Mutations in a nanobody against a bacterial RNA methyltransferase

The target is a bacterial RNA methyltransferase: MVQRIAALLPDAEQRRMFGGRAFFADGNMLVCVRKDESLMVRVGAADYEAALAEPGVGPCDGTGRPMRGWVVVRPASLEGDALAHWVGRASAFVATLPPK

The starting nanobody is: QVQLQESGGGLVQPGGSLRLSCSASGSDFLIDVMGWYRQALGKQRELVANIDLGGDTEYIDSVKGRFTISRDNAKNMVYLQMNSLKPEDTAVYFCNAKAYARSDLDTPHDYWGQGTQVTVSS

Structure prediction before any mutation:
């Protein structure tokens, strides 16, 4: 999965984080591939409830509380064009953020 | 902020064992890498072992086979089992955590405990 995302985000900085691989644009994290191949996706607060309603999507709850604006997409929901769809949603949100 | 508190240090004879524990507390942080560093009198602080959120470990060569790092992610605890202790393991042992604010996963922060003394002498 990391290689598929790198092809979609050729300019993104990658960091090892949370036992997986995170992708950054201008210092803002977009997505993180987890060890189980699920994807943390930054959708932002405004899109959060809509994203949670999609199949195979759950909250990113870290250590005990859901992180509003972040979702986790299971691997079965990332096949085919679906990966590019989720990466695109993260890119669209992160484009609204100032560089860091 | 993350607060780290070590326990389990003490005085032991060569060949003895100790188990160090570190609890991490704080709101609004996600803790990724936890680890143990040590500083002997007159020396620089050095890594001993670390363990990431996924369970992957790293050890310095001088402790491999004798020390085991483990963690309990649900309790935010990290442990260092130290077996076959030698006088050269004598040091202050510091817990370390790399953590991220829940509101800002873009910026890592390092947190340190106060240290616990381990003394190995006959």
């Amino acid at each position: 999965m990391v290689q598929r995302i790198a092809a979609l985000l050729p300019d993104a900085e990658q960091r090892r984080m949370f036992g997986g691989r995170a992708f950054f644009a201008d210092g803002n994290m977009l997505v993180c591939v987890r060890k189980d191949e699920s994807l943390m996706v930054r959708v932002g607060a405004a899109d959060y409830e809509a994203a949670l309603a999609e199949p195979g999507v759950g909250p990113c709850d870290g250590t005990g509380r859901p992180m509003r604006g972040w979702v986790v997409v299971r691997p079965a929901s990332l096949e085919g064009d679906a990966l590019a769809h989720w990466v695109g949603r993260a890119s669209a949100f992160v484009a609204t953020l100032p560089p860091k | 902020q993350v607060q780290l508190q070590e326990s389990g240090g003490g005085l032991v004879q060569p060949g003895g064992s100790l188990r160090l524990s570190c609890s991490a507390s704080g709101s609004d942080f996600l803790i990724d890498v936890m680890g143990w560093y040590r500083q002997a009198l007159g020396k620089q602080r050095e890594l001993v072992a670390n363990i990431d959120l996924g369970g992957d470990t790293e050890y310095i060569d001088s402790v491999k086979g004798r020390f085991t790092i483990s963690r309990d992610n649900a309790k935010n605890m990290v442990y260092l089992q130290m077996n076959s202790l030698k006088p050269e393991d004598t040091a202050v042992y510091f817990c370390n955590a790399k953590a991220y604010a829940r509101s800002d996963l873009d910026t890592p922060h390092d947190y340190w405990g106060q240290g616990t003394q381990v003394t190995v002498s006959s």

All structures and binding effects described here are computed predictions, not laboratory measurements.

The Ser27Glu/Asp106Glu variant is predicted to gain strength over the starting design and becomes the running best. In CDR3, Glu106 keeps the aspartate's contacts, including salt bridges to target Arg42 and Lys100. In CDR1, Glu27 grazes target Arg65, where serine had no lasting partner. These similar contacts do not reveal which mutation helps.

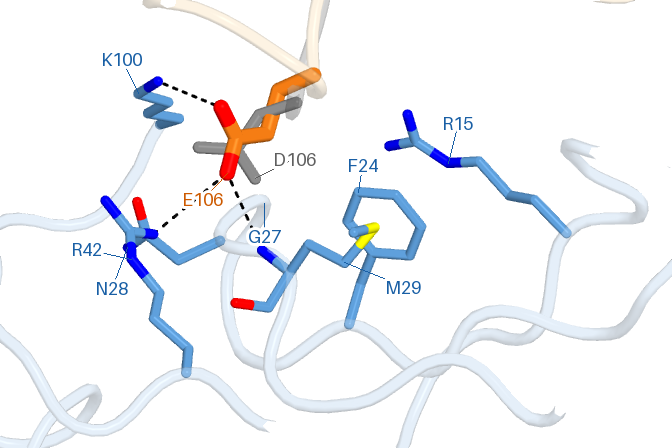
Asp106Glu is shown with the old side chain gray, the new one orange, and target residues including Phe24, Arg42 and Lys100 blue. Only one of the repeated predictions is pictured each time, with dashes for its possible hydrogen bonds; the discussion ignores those that don't recur across predictions.

With Asp28Tyr/Leu53Phe, the modelled complex seems more loosely bound than the running best. Binder position 28 trades a salt bridge with target Arg65 for packing against Thr63, while Phe53 in CDR2 meets target Phe18 as leucine did. The lost charge pair or the bulkier ring could be responsible.

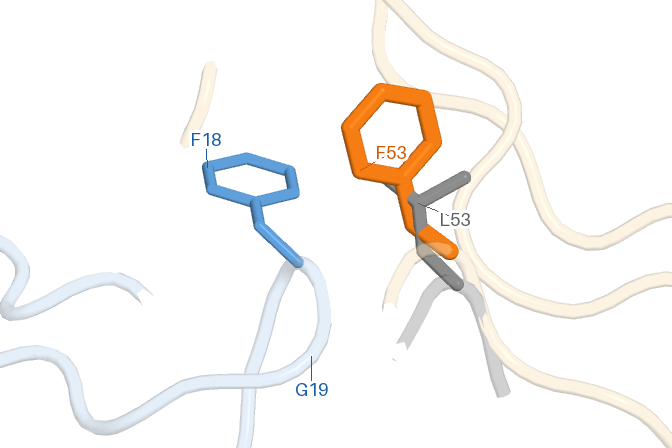
Leu53Phe is shown beside target Phe18 and Gly19.

Against the running best, Asp52Leu/Asp56Leu is predicted to lose heavily on binding. In CDR2, Asp56 paired with target Lys35, and Asp52 brushed target Arg16 and Gly19. The variant cannot be placed reliably, but leucines plausibly suit this basic patch less well than carboxylates.

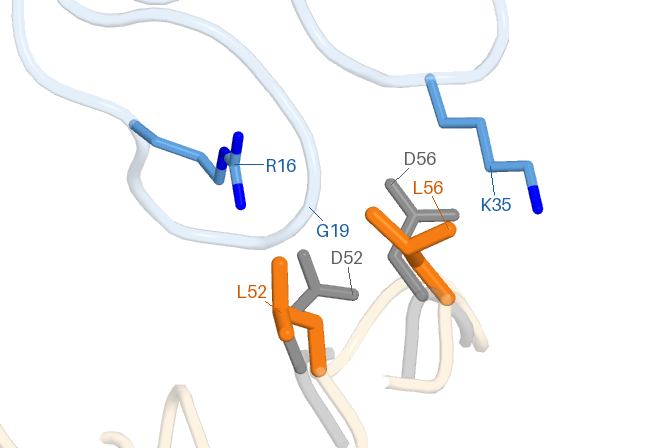
Asp52Leu/Asp56Leu is shown with target Arg16, Gly19 and Lys35.

The computed interaction of the Ser103Pro variant loses strength against the running best. Serine had no steady partner, whereas the proline backbone hydrogen-bonds to target Trp70. However, the binder's neighbouring Arg102 loses its hold on target Arg65 and Pro66, suggesting that a stiffer CDR3 accommodates this arginine poorly.

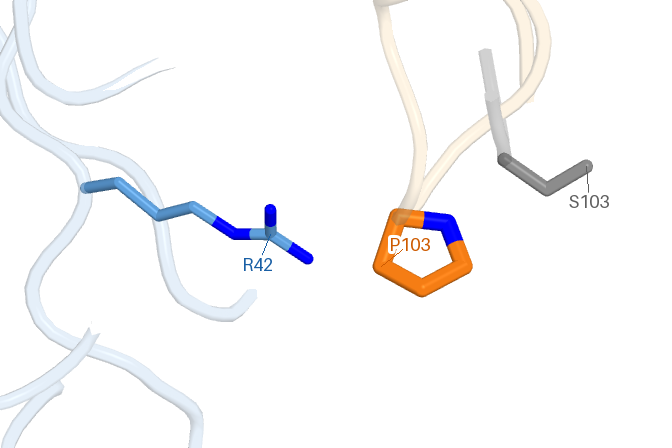
Ser103Pro is shown with target Arg42.

With Leu30Phe/Asp104Ala, the complex is predicted to be far more loosely bound. Binder Leu30 lay against target Phe18, Thr63 and Met67, and binder Asp104 formed a salt bridge with target Lys100. No dependable arrangement emerges, so crowding by the ring and loss of the charge pair remain conjectures.

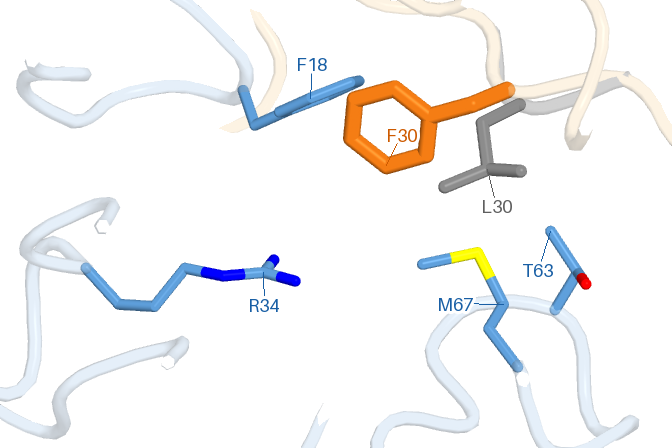
Leu30Phe is laid onto the earlier design's pose, among target Phe18, Arg34, Thr63 and Met67.

Against the running best, Asp32Ser/Tyr100His is expected to lose by a wide margin. Both smaller side chains still touch target Phe18 but no longer reach Met17, and the hydrogen bond from binder position 32 to the Phe18 backbone disappears. The nanobody shifts, suggesting that the original pair helps to seat it.

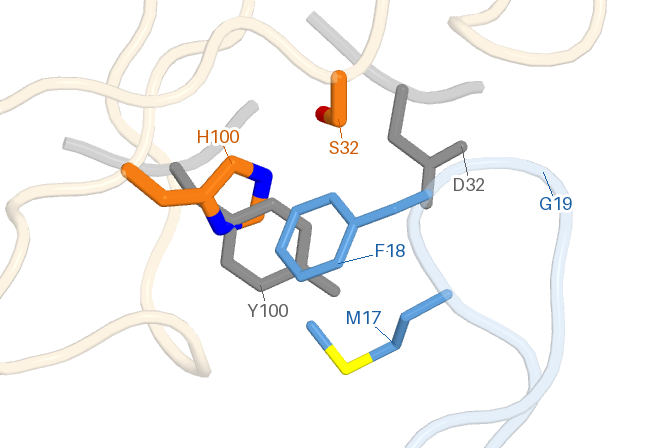
Asp32Ser/Tyr100His is shown with target Met17, Phe18 and Gly19.

The Arg102Val variant gains predicted strength over the running best and replaces it. The arginine hydrogen-bonded to target Thr63 and the backbone of Arg65 and Pro66, but held its positive charge close to that of Arg65. Valine keeps only the packing against target Met67, and the backbone of binder Gly26, Asp28 and Phe29 now bonds to Thr63. Relief of repulsion and room for CDR1 probably outweigh the bonds surrendered.

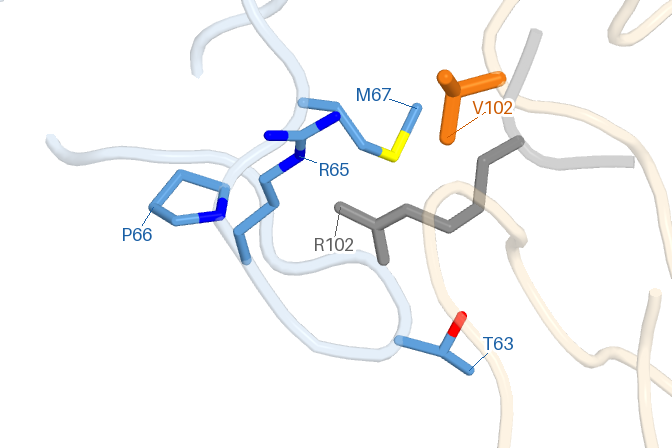
Arg102Val is shown with target Thr63, Arg65, Pro66 and Met67.

With Asp32Asn/Asp104Tyr, predicted binding is much looser, and the nanobody finds no trustworthy placement. Binder Asp32 bonded to the backbone of target Phe18, and binder Asp104 paired with target Lys100. Removing either negative charge may be costly, as may the bulk of tyrosine.

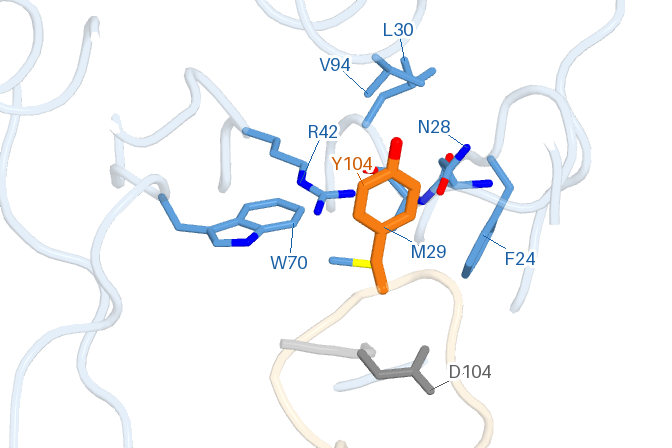
Asp104Tyr is laid onto the earlier design's pose, near target Phe24, Met29, Arg42 and Trp70.

Against the running best, Gly54Arg/Tyr100Gln loses badly on computed binding. The backbone hydrogen bond from binder Gly54 to target Lys35 is gone, and arginine finds no stable partner. Gln100 gives up the tyrosine's packing against target Met17 and Phe18 and bonds to Arg15 in a different binding arrangement. Either the missing ring or a cation beside the basic patch could drive the move.

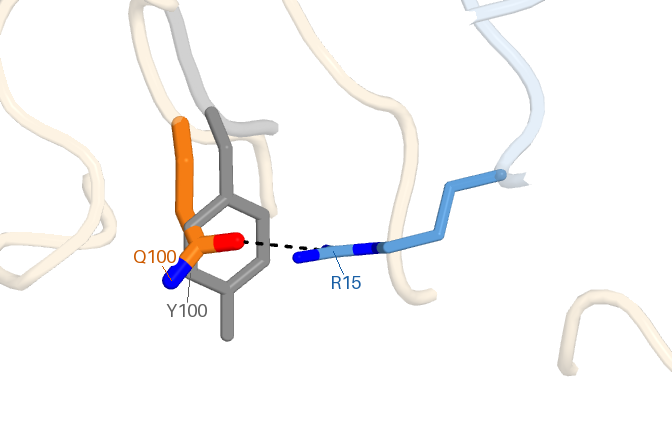
Tyr100Gln is shown with target Arg15, the old binder laid onto the new pose.

The modelled interaction of the Glu27Asp/Leu53Arg variant is weaker than that of the running best. Arg53 still rests against target Phe18 and adds a hydrogen bond to the Gly62 backbone. The shorter Asp27, however, loses the glutamate's light contact with target Thr63, Gly64 and Arg65. The CDR1 backbone also releases Thr63, which may cost more than the new bond returns.

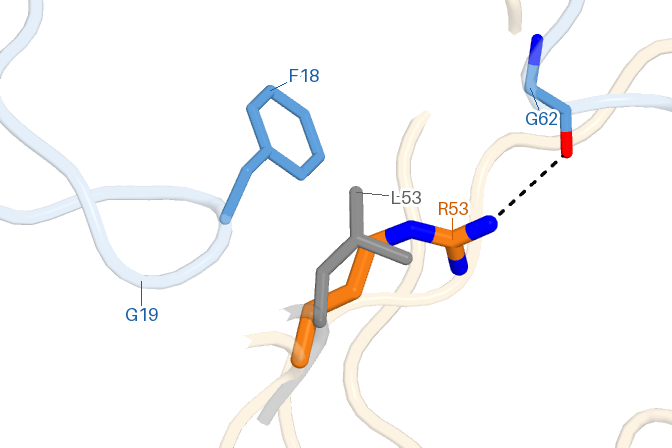
Leu53Arg is shown with target Phe18, Gly19 and Gly62.

With Leu53Tyr, the predicted complex seems more loosely bound. Tyrosine contacts target Phe18 as leucine did, but binder Leu30 loses touch with target Met40. This single mutation suggests that an aromatic ring here disturbs nearby packing, in keeping with the earlier variant containing Phe53.

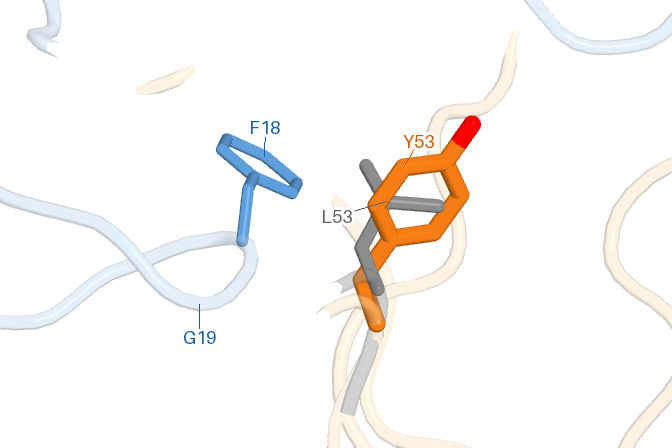
Leu53Tyr is shown beside target Phe18 and Gly19.

Against the running best, Glu27Ser/Glu106Asp, which restores the starting residues at both positions, is predicted to lose heavily. Asp106 keeps its salt bridge to target Lys100 but now misses Arg42, Asn28 and the Met29 backbone. Ser27 only skims target Arg65, and the CDR1 backbone bonds to Thr63 vanish. Aspartate reached those partners in the starting design, so any advantage of glutamate's length probably depends on its surroundings.

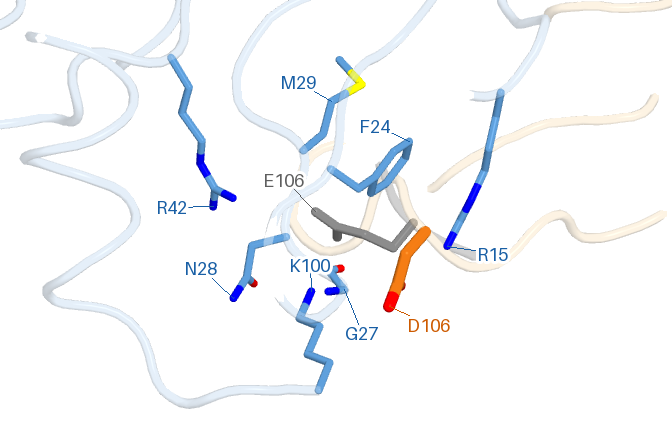
Glu106Asp is shown with target residues including Asn28, Met29, Arg42 and Lys100.

The Asp52Glu/Leu53Gln variant loses much predicted strength against the running best. Glu52 retains the salt bridge to target Arg16 and Gln53 still meets target Phe18, so direct contacts do not explain the size of the loss. Binder Gly26 and Ile31 leave target Thr63, and binder Leu30 leaves target Met40, hinting at a disturbance that spreads to CDR1.

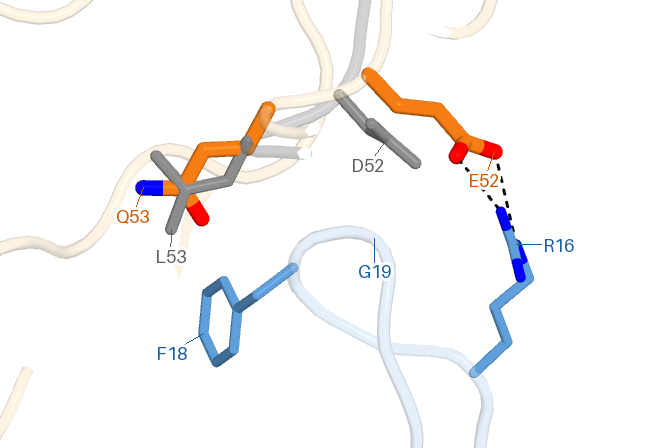
Asp52Glu/Leu53Gln is shown with target Arg16, Phe18 and Gly19.

With Ser103Asn/Leu105Val, the modelled complex seems less tightly bound. Binder Leu105 sat among target Met29, Met67 and Trp70, and the shorter valine no longer reaches Met67. Asn103 loses only the serine's faint contact with target Lys100, so poorer filling of the hydrophobic patch is the more plausible cause.

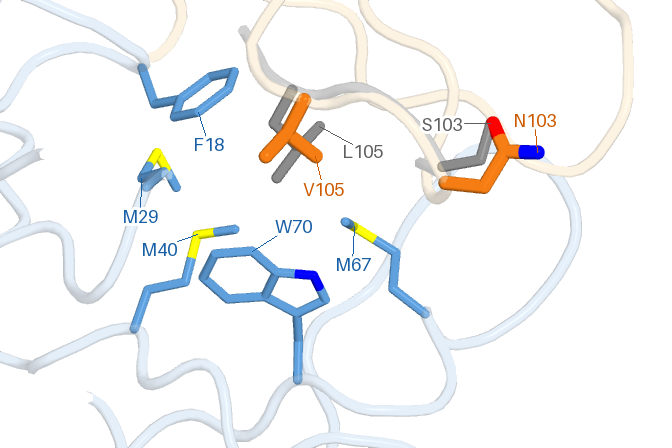
Ser103Asn/Leu105Val is shown with target Phe18, Met29, Met40, Met67 and Trp70.

Against the running best, Glu27Ser/Ser103Ala is expected to lose on binding. The old residues touched the target only lightly, and the new ones make no lasting contact. The CDR1 backbone again releases target Thr63, as in the other variants that shorten Glu27, suggesting that a longer side chain helps position the loop.

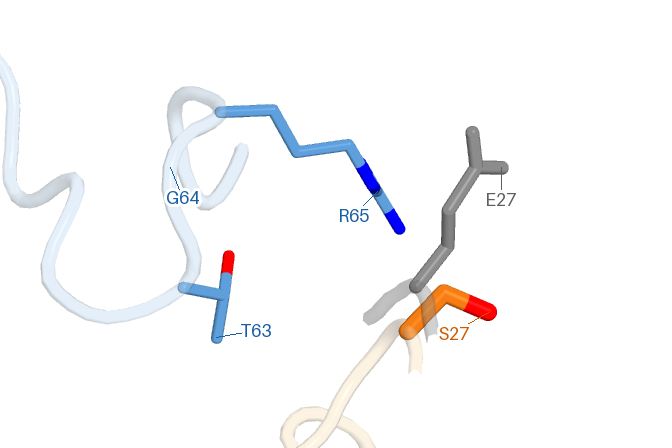
Glu27Ser is shown with target Thr63, Gly64 and Arg65.

The computed interaction of the Asp56Leu/Glu106Leu variant loses strength against the running best. Leu56 forfeits salt bridges to target Arg16 and Lys35. Leu106 lies against target Arg15 and Phe24 but cannot pair with Arg42 or Lys100. Nonpolar contact apparently fails to repay the lost charge pairs.

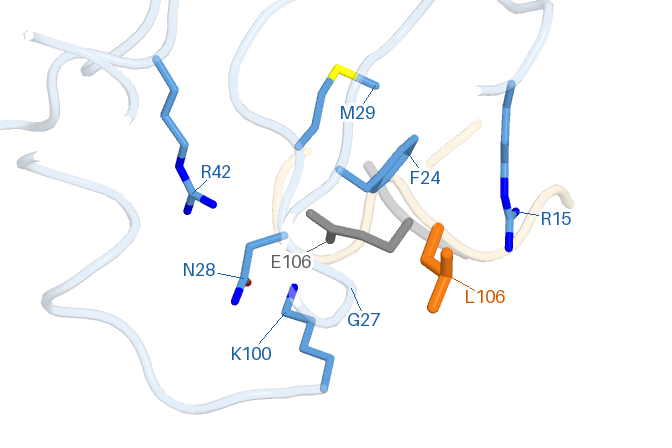
Glu106Leu is shown with target residues including Arg15, Phe24, Arg42 and Lys100.

With Glu27Leu/Ser103Pro, the predicted complex seems more tightly bound, and both mutations are kept. Leu27 settles against target Gly64, which glutamate only grazed, and Pro103 exchanges a faint contact with target Lys100 for a backbone hydrogen bond to Trp70. Binder Asp104 gains a salt bridge to target Arg42 and binder Leu105 reaches target Phe18, although Glu106 releases target Asn28 and Met29. Proline alone was unfavourable beside Arg102, so either Val102 makes it more acceptable or Leu27 supplies the gain.

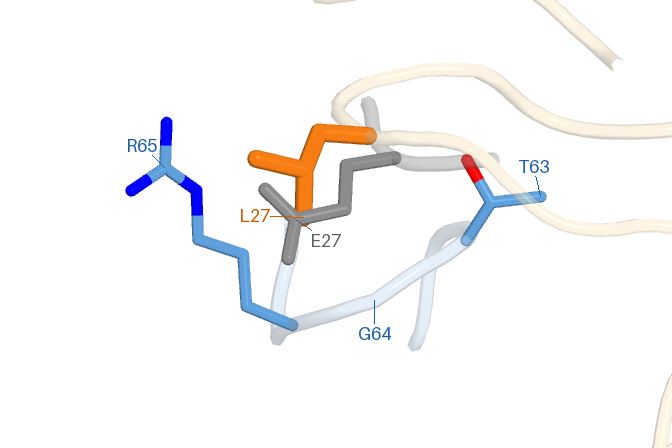
Glu27Leu is shown with target Thr63, Gly64 and Arg65.

The overall best design carries Ser27Leu/Arg102Val/Ser103Pro/Asp106Glu relative to the start. It has a confidently modelled interface and is predicted to bind far better than the starting nanobody.

Its sequence is: QVQLQESGGGLVQPGGSLRLSCSASGLDFLIDVMGWYRQALGKQRELVANIDLGGDTEYIDSVKGRFTISRDNAKNMVYLQMNSLKPEDTAVYFCNAKAYAVPDLETPHDYWGQGTQVTVSS

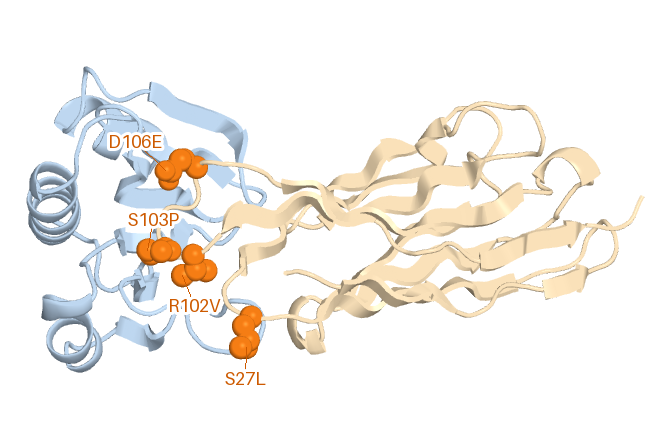
The final complex is shown with the target pale blue, the binder pale orange, and the side chains that differ from the start as orange spheres.

The predictions favour a binder that covers the target's Met17, Phe18, Met29, Met67 and Trp70 with closely fitted hydrophobic side chains. Binder Leu30, Leu53, Tyr100 and Leu105 provide these, while Asp32 bonds to the backbone of target Phe18. Around this centre, they favour acids facing the target's bases: binder Asp56, and probably Asp52, toward the Arg16 and Lys35 patch, and binder Asp104 and Glu106 toward Arg42 and Lys100. They also favour a CDR1 backbone bonded to target Thr63, with a compact neutral valine at binder position 102 and, in that setting, leucine at 27 together with proline at 103.

The changes to avoid in the binder are a positive charge beside target Arg65, removal of the interface acids, aromatic rings at 30 or 53, and shorter side chains at 27, 100 or 105. The preferences for valine over arginine at 102 and leucine over tyrosine at 53 rest on single mutations, while the others come from paired changes and are less certain.